Mutational analysis of a minibinder against coenzyme PQQ synthesis protein D

The target is coenzyme PQQ synthesis protein D from Hydrogenobacter thermophilus.

Target sequence: MIEYEKIPILKKGVVLRETANRKLLLIPEGYIELDDVSWDILRRCDGTKKLGEIIEELKSVYTGDPKIIEEDTLQLLMELKKECLLDFFSS

Starting binder sequence: SSVNIEEALNNMENMSFKEALQLIKDIKKDLEKAKSLELKLIVVRHGVIIAEGILKEKKEKGLEGEDEEARKELEELLKEFEKIREELEKQQ

Structure prediction before any mutation:
């Protein structure tokens, strides 16, 4: 609830890049290959949308269980925050 | 479902030399577009770390012969990035 009003954004030097049909997250240590869902989540973390808005957009796009969509989104973003690759800002 | 950063980094060896070369060429285009010294340094350092990591991993796994021509091109591009990084670091 408290995190849903915050705006997730990838930190400086953390860049989404698609090359050779691979979806990558470039990070200071190298790169991470992303699956399609993780790519779609992080593409929305551009500093313009609240977490709650991102989750509602994802629920409207994917036909899976909305609780699982929400849980997977939160898990991904919290892991990236833990690794100092993403932050949350108050609007 | 979740991203494990340490595990994901250990999978860098799955990229072929040709794929790595294309990635570093794309990063070079980003370097040419970067307008500030700070961003240029971020981008060039990405290129160095990724190219070094792939070359090191292929060597450790005995895979340097996968594509000798692509490997040599990647090595040359890494040298170019290292030179650019050194030049930019003098401007800090």
């Amino acid at each position: 609830m408290i995190e849903y009003e915050k705006i997730p954004i990838l930190k400086k030097g953390v860049v989404l890049r698609e090359t050779a049909n691979r979806k990558l997250l470039l990070i200071p240590e190298g790169y991470i290959e992303l699956d399609d869902v993780s790519w779609d989540i992080l593409r929305r973390c551009d500093g313009t949308k609240k977490l709650g808005e991102i989750i509602e957009e994802l629920k409207s796009v994917y036909t899976g269980d909305p609780k699982i969509i929400e849980e997977d989104t939160l898990q991904l973003l919290m892991e990236l925050k833990k690794e100092c690759l993403l932050d949350f800002f108050s609007s | 479902s979740s991203v494990n950063i340490e595990e994901a980094l250990n999978n860098m060896e799955n990229m072929s030399f040709k794929e790595a070369l294309q990635l570093i060429k794309d990063i070079k285009k980003d370097l040419e577009k970067a307008k500030s010294l700070e961003l240029k340094l971020i981008v060039v350092r990405h290129g160095v770390i990724i190219a070094e990591g792939i070359l090191k991993e292929k060597k450790e796994k005995g895979l340097e012969g996968e594509d000798e021509e692509a490997r040599k091109e990647l090595e040359e591009l890494l040298k170019e990035f290292e030179k650019i990084r050194e030049e930019l670091e003098k401007q800090q």

All structures and effects on binding described here are computed, and none has been tested experimentally.

Round 1. The predicted affinity for S2N, A8G and D26E is improved over the starting design. In the binder's first helix, D26 only packs against target R17, whereas the longer E26 forms a salt bridge with it and keeps the hydrogen bond to target T19. In the binder's N-terminal loop, N2 preserves the hydrogen bond to target Q75, G8 gives up packing on target I32, and S1 gains a hydrogen bond to target D35. The salt bridge is a plausible source of the gain, although no mutation is isolated. All three are carried forward into the incumbent, the best design so far.

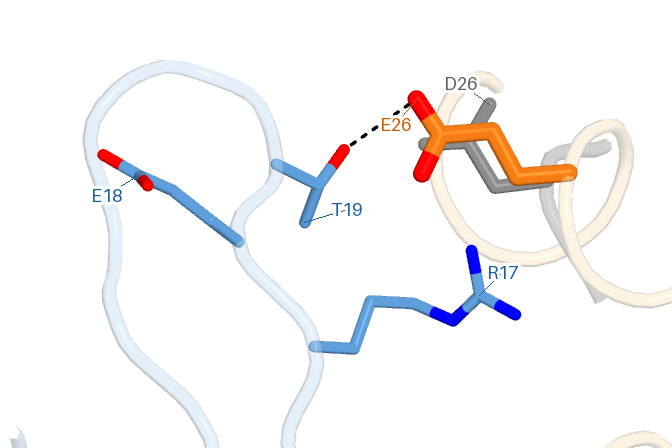
D26E is shown with target R17, E18 and T19, with the old side chain in gray, the new one in orange and target residues in blue. Dashes in these pictures mark polar contacts in a single prediction; the description keeps to bonds found in a majority of the models.

Round 2. Consider N11L, L23F and E38N. Modeled affinity falls far below the incumbent's, and no reliable complex is obtained. In the incumbent, binder N11 grazes target Y31, L23 in the first helix packs against target R17, T19 and L24, and E38 in the second helix pairs with target K12. A phenyl ring may fit poorly in the space that leucine occupies, but without a dependable structure the cause is uncertain.

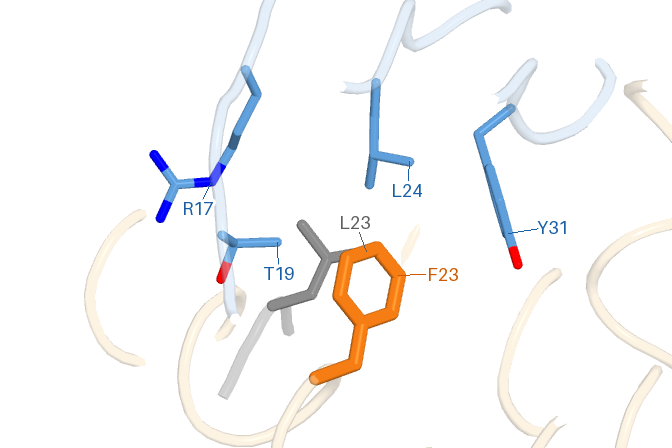
L23F is shown with target R17, T19, L24 and Y31.

Round 3. The pair M15W and Q22E probably binds more loosely than the incumbent, by prediction. Binder M15, in the loop before the first helix, packs on target R22 and Y31, while W15 packs on R22 and L24. E22 rests against target A20, which the glutamine hardly reached. Binder N10 gains hydrogen bonds to the backbone of target E29 and Y31, but the second helix loses packing of H46 on target G13 and I50 on target G30. These mixed changes do not identify the responsible mutation, and neither is kept.

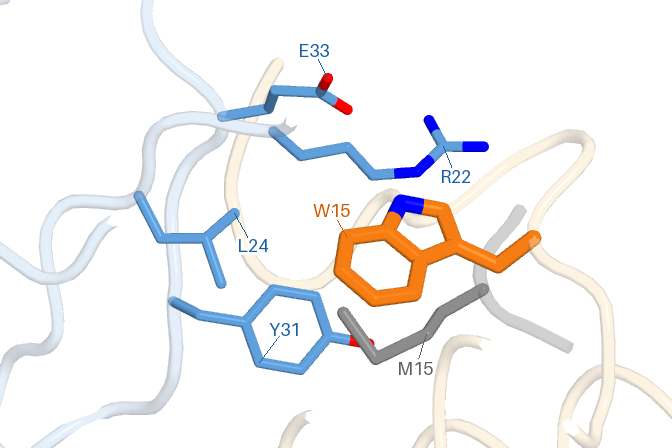
M15W is shown with target R22, L24, Y31 and E33.

Round 4. With M15E, E19D and L23D, predicted affinity is severely compromised, and the binder cannot be placed with confidence. Binder M15 and L23 normally supply nonpolar packing against the target's strands, and E19 forms a salt bridge with target R22. Carboxylates at 15 and 23 would be costly to shield from water, and the shorter D19 may not reach the arginine.

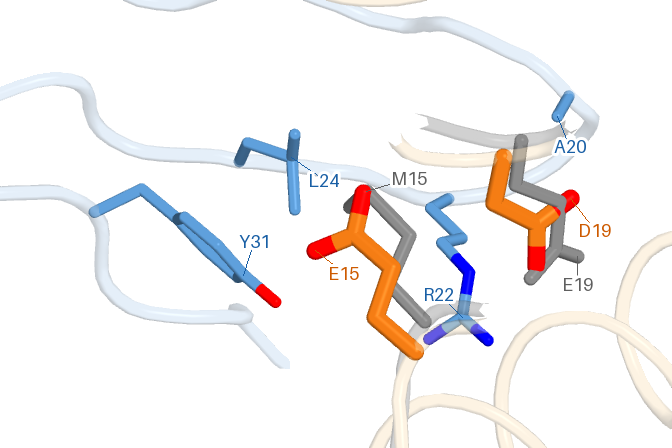
M15E and E19D are laid onto the earlier design's pose, with target A20, R22, L24 and Y31.

Round 5. Consider D30I and E38D. Relative to the incumbent, computed affinity is sharply lowered, with no trustworthy binding mode. Binder D30, in the first helix, joins E26 in pairing with target R17, and isoleucine cannot make that salt bridge. D38 retains the charge that faces target K12, on a shorter side chain. Removing the charge at 30 is chemically the more drastic change and may be the main cause.

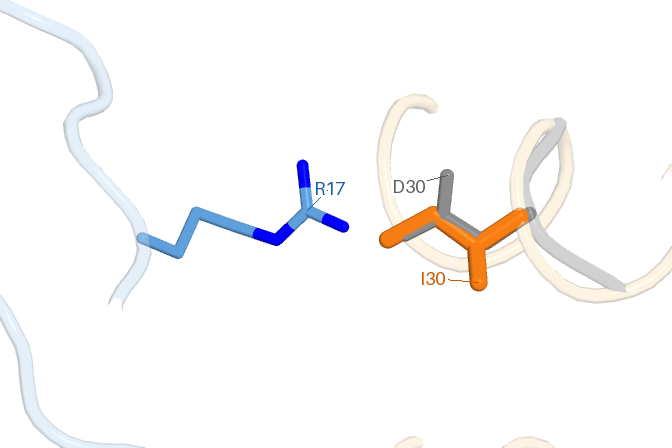
D30I is laid onto the earlier design's pose, with target R17.

Round 6. The combination E19K, L23I and I54F is predicted to bind far more loosely than the incumbent and yields no dependable complex. K19 puts a positive charge where the binder paired with target R22, so repulsion is a reasonable explanation. The β-branched I23 also reshapes the surface offered to target L24, and F54 adds bulk at a second-helix position that only brushed target Y31.

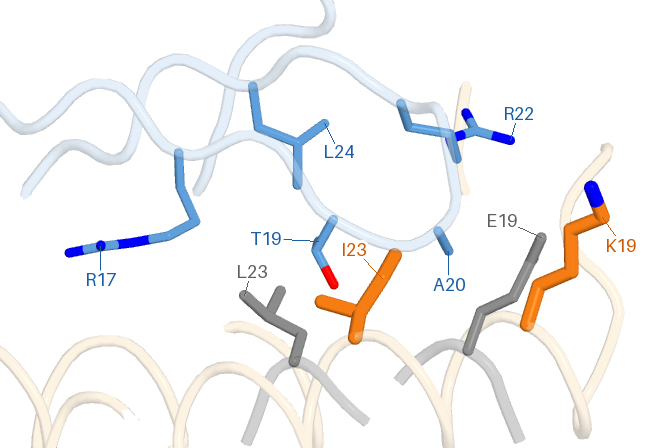
L23I and E19K are shown with target R17, T19, A20, R22 and L24.

Round 7. Predicted affinity for L9R, E19P and Q22L is heavily compromised. Binder L9, in the N-terminal loop, packs on target I27, E29 and G30, whereas R9 makes only glancing contacts. P19 loses the salt bridge to target R22, and L22 remains peripheral, near target A20. Binder L23 also loses its packing on target R17, and E26 its hydrogen bond to target T19. This spread suggests that the first helix sits less well, perhaps because of the proline.

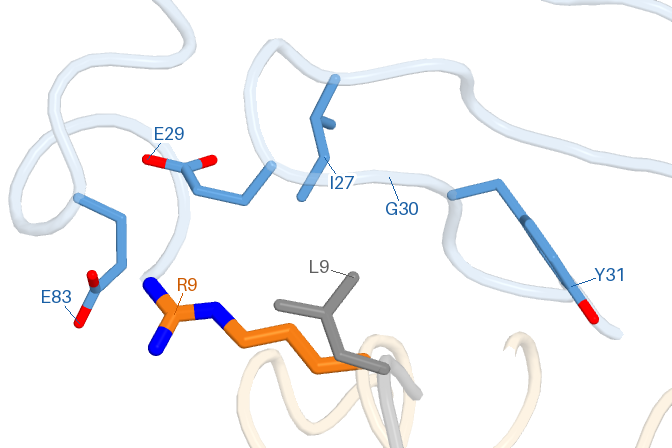
L9R is shown with target I27, E29, G30, Y31 and E83.

Round 8. Consider N2Y, E19I and E26V. Modeled affinity drops far below the incumbent's, and no credible pose emerges. Y2 replaces a small residue that hydrogen-bonds to target Q75 with a bulky ring. I19 and V26 remove binder carboxylates that pair with target R22 and R17, respectively, and valine cannot hydrogen-bond to target T19. The result is consistent with these arginines needing acidic partners.

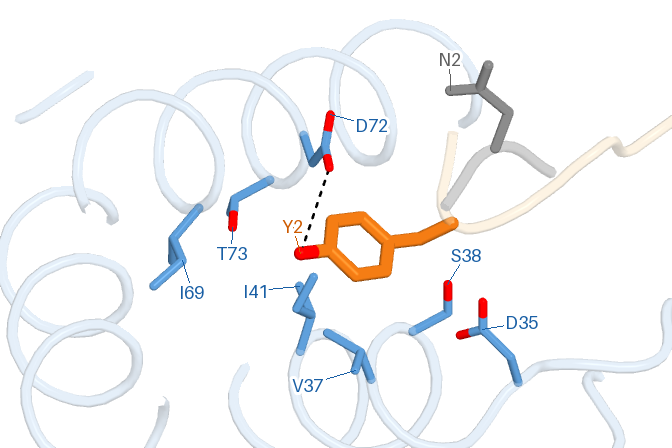
N2Y is shown with target D35, V37, S38, I41, I69, D72 and T73.

Round 9. The pair M15W and H46R is predicted to bind far more tightly than the incumbent. Binder W15 keeps the methionine's packing on target R22 and Y31, extends it to L24 and hydrogen-bonds to Y31. In the second helix, H46 packed on target G13 and L26 and hydrogen-bonded to the G13 backbone. R46 bonds to the backbones of both G13 and I27 and packs on target L26, I27 and G30. Arginine's length and multiple donors appear to suit these exposed loop backbones.

The binder's N-terminal loop also adjusts: G8 and N10 gain hydrogen bonds to the backbone of target E33 and E29, respectively, I5 shifts from target E83 and L85 toward E79, and S1 releases target D35. Because M15W brought no gain alongside Q22E, its value may depend on the accompanying mutation. Both mutations enter the new incumbent.

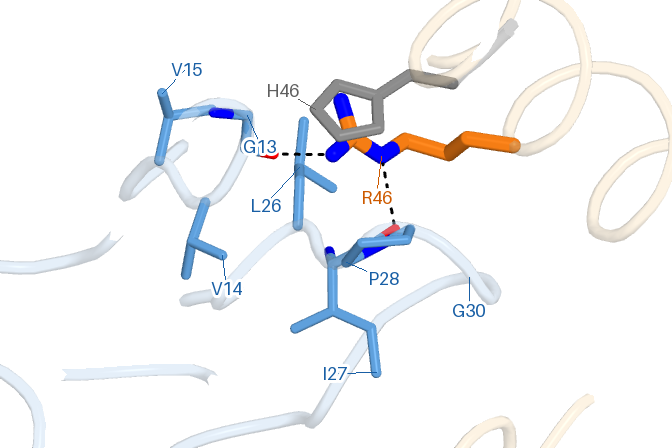
H46R is shown with target G13, V14, V15, L26, I27, P28 and G30.

Round 10. For V3T, E38H and R46L, predicted affinity is greatly compromised. Binder L46 still packs on target L26 and G30, but its side chain cannot donate hydrogen bonds to the G13 and I27 backbones. The more polar T3 loses the valine's packing on target L76, and H38 no longer engages target K12. Binder I50 also leaves target G30. Nonpolar packing alone seems insufficient at 46, although the other mutations may contribute.

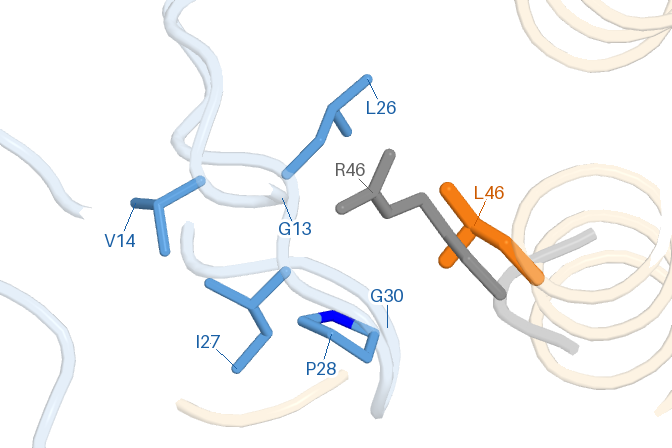
R46L is shown with target G13, V14, L26, I27, P28 and G30.

Round 11. Consider S1N, W15I and E26D. Computed affinity is markedly lowered relative to the incumbent. Binder I15 only grazes target R22, losing the tryptophan's contacts with L24 and Y31. D26 keeps the hydrogen bond to target T19 but forms no salt bridge with R17, as in the starting design. Binder N1 gains packing on target L76, while G8 and N11 lose backbone hydrogen bonds to target E33 and Y31. The shorter side chains at 15 and 26 are the likeliest causes.

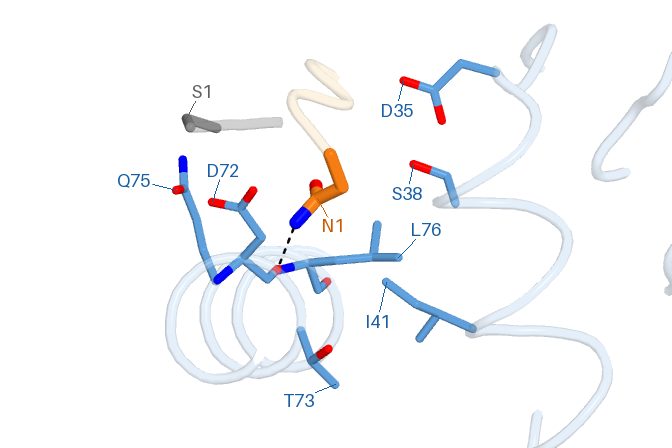
S1N is shown with the old binder laid onto the new pose, beside target D35, S38, I41, D72, T73, Q75 and L76.

Round 12. The pair I27K and R46K is expected to bind far more loosely than the incumbent, and its placement on the target is unresolved. Lysine preserves the charge at binder position 46 but lacks the broad guanidinium group that can bridge target G13 and I27. Binder I27, in the first helix, hardly contacts target R17, and a lysine there could repel that arginine or disturb the binder's own packing. Either mutation could account for the loss.

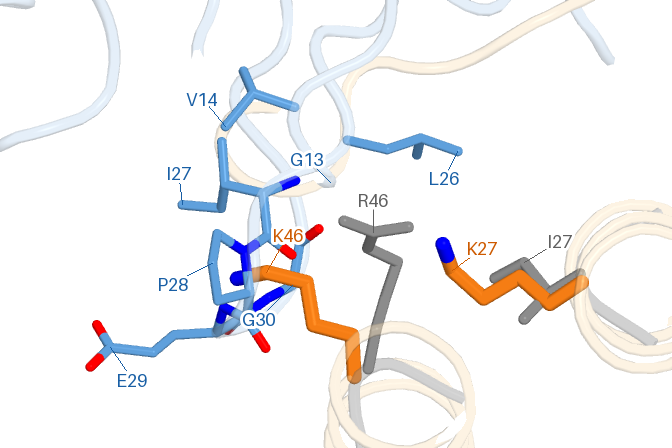
R46K and I27K are laid onto the earlier design's pose, with target G13, V14, L26, I27, P28, E29 and G30.

Round 13. Predicted affinity for N2V, G8L and M12Y is essentially unaltered. All three lie in the binder's N-terminal loop. N2 is only marginally in contact in the incumbent, and V2 has no persistent partner. L8 trades the backbone hydrogen bond with target E33 for packing on target I32, and Y12 packs on target Y31 as methionine does. The loop appears able to exchange one contact for another, and the incumbent is retained.

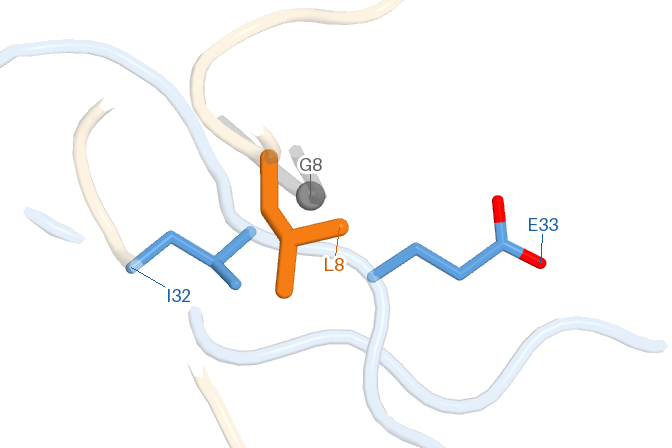
G8L is shown with target I32 and E33.

Round 14. Consider V3A, E26D and E38F. Modeled affinity is lowered by a wide margin, and no reliable complex forms. A3 shrinks the binder side chain that packs on target L76, and F38 places an aromatic ring where glutamate paired with target K12. D26 again shortens the reach toward target R17. Its presence in both this variant and that of round 11 supports a preference for glutamate, without proving it.

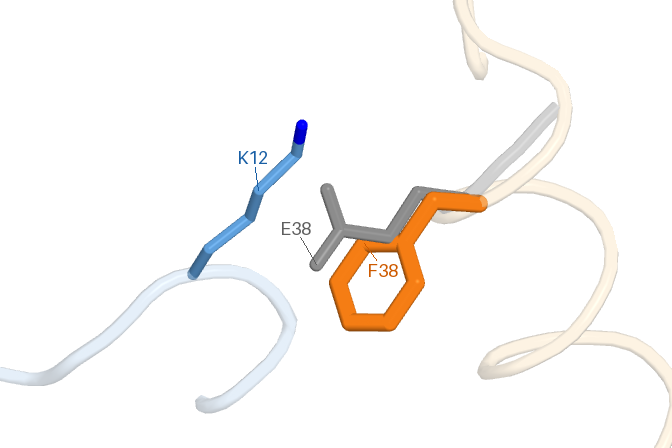
E38F is laid onto the earlier design's pose, with target K12.

Round 15. The pair N2S and R46Q is predicted to be looser than the incumbent. Binder Q46 retains packing on target L26 and the hydrogen bond to the I27 backbone, but loses the bond to G13 and the packing on I27 and G30. S2 is as peripheral as the asparagine it replaces. Since position 2 accepted valine in round 13, the loss probably arises at 46, where glutamine reproduces only part of arginine's role.

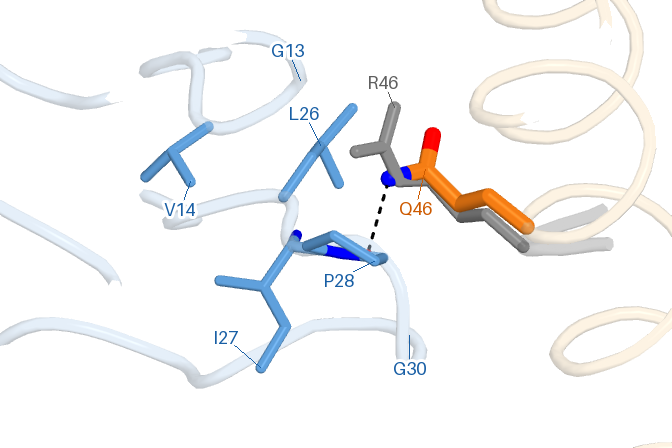
R46Q is shown with target G13, V14, L26, I27, P28 and G30.

Round 16. With S36Q and E38R, predicted affinity is about level with the incumbent's. Binder position 36, in the loop before the second helix, only skims target K12 with either side chain. R38 abandons the salt bridge to K12 and finds no lasting contact. That bridge therefore appears dispensable, which suggests that the losses in rounds 2, 5, 10 and 14 owe more to the mutations accompanying those at 38. The incumbent stands.

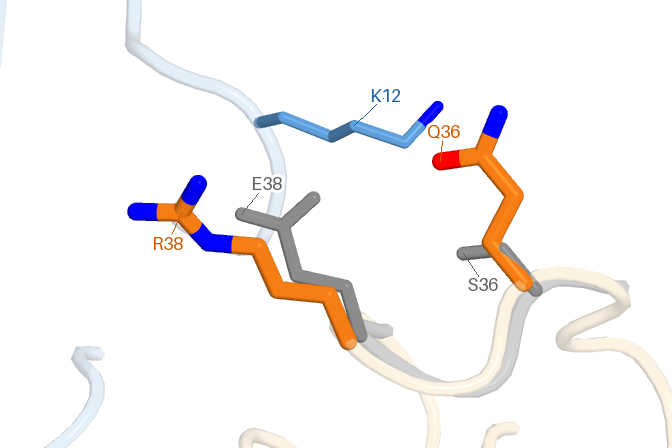
S36Q and E38R are shown with target K12.

Round 17. Consider S1N and M12F. Relative to the incumbent, computed affinity is neither appreciably raised nor lowered, and neither mutation is adopted. Binder N1 lies at the fringe of the interface near target D72, much as serine does. F12 packs on target Y31 like methionine and tyrosine, so several large side chains seem to serve here. The result also points away from S1N as the cause of the loss in round 11.

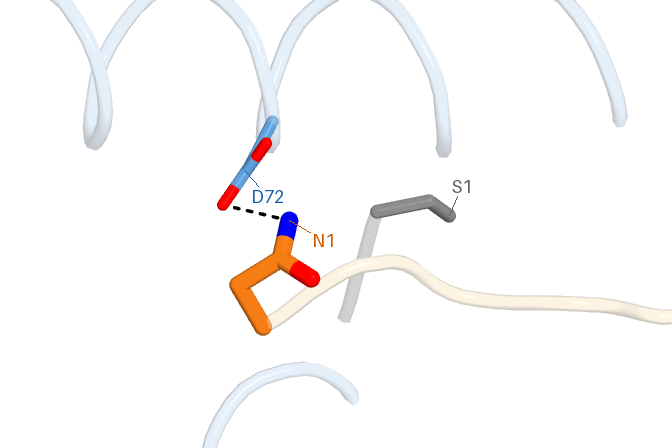
S1N is shown with the old binder laid onto the new pose, beside target D72.

Round 18. The combination I5V, W15M and R46H is predicted to bind far more loosely than the incumbent. Binder M15 loses the packing on target L24 and the hydrogen bond to Y31. H46 keeps its bond to the target G13 backbone and its packing on L26, but no longer reaches I27 or G30. V5 stays on target I32 while exchanging E79 and L80 for E83, and binder G8 and N10 lose hydrogen bonds to the target backbone. Two of these mutations reverse round 9, which supports the joint value of W15 and R46, although I5V may add to the loss.

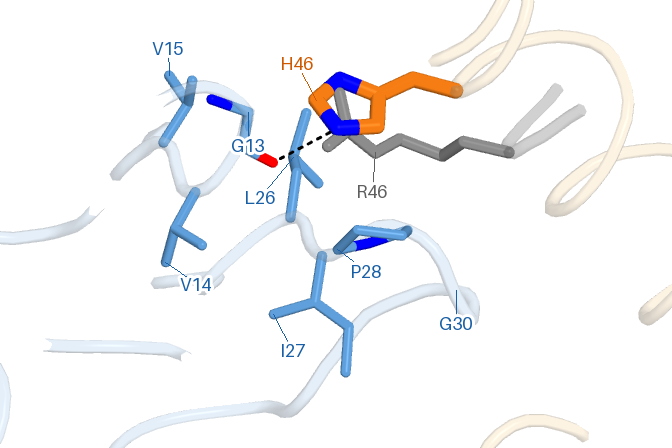
R46H is shown with target G13, V14, V15, L26, I27, P28 and G30.

The best design overall is that of round 9, carrying S2N, A8G, M15W, D26E and H46R. Its interface is modeled with confidence, and its predicted affinity is far higher than that of the starting design.

Final binder sequence: SNVNIEEGLNNMENWSFKEALQLIKEIKKDLEKAKSLELKLIVVRRGVIIAEGILKEKKEKGLEGEDEEARKELEELLKEFEKIREELEKQQ

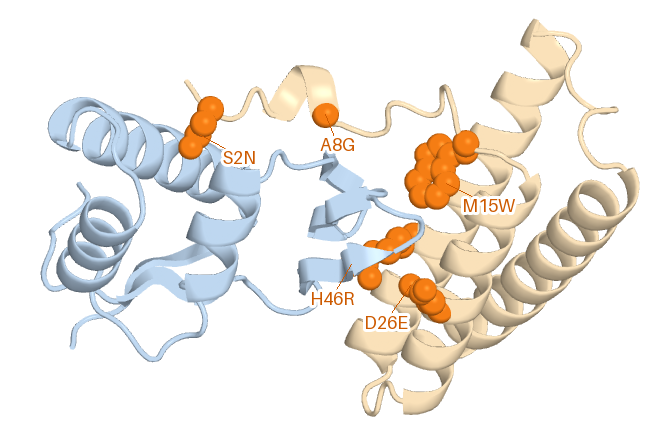
The final complex is shown with the target in pale blue, the binder in pale orange and the side chains that differ from the start as orange spheres.

Because every round combines mutations, preferences at single positions are inferences. The predictions favor arginine at binder position 46, where it bridges the backbones of target G13 and I27, together with tryptophan at 15 against target R22, L24 and Y31. They also favor an acidic face on the first helix, with E19 opposite target R22 and both E26 and D30 opposite target R17, around a leucine at 23 that packs on target L24. Nonpolar residues at 3 and 5 cover target L76, I32 and L80, and the isoleucines at 42, 49 and 50 lie along target P28 to Y31.

Binder positions 1, 2, 8, 36 and 38 appear tolerant, and position 12 accepts methionine or an aromatic ring. The predictions argue against replacing R46, shrinking W15, shortening E26, introducing charge at 15 or 23, and placing nonpolar or positive residues opposite target R17 and R22 where the binder's carboxylates now sit.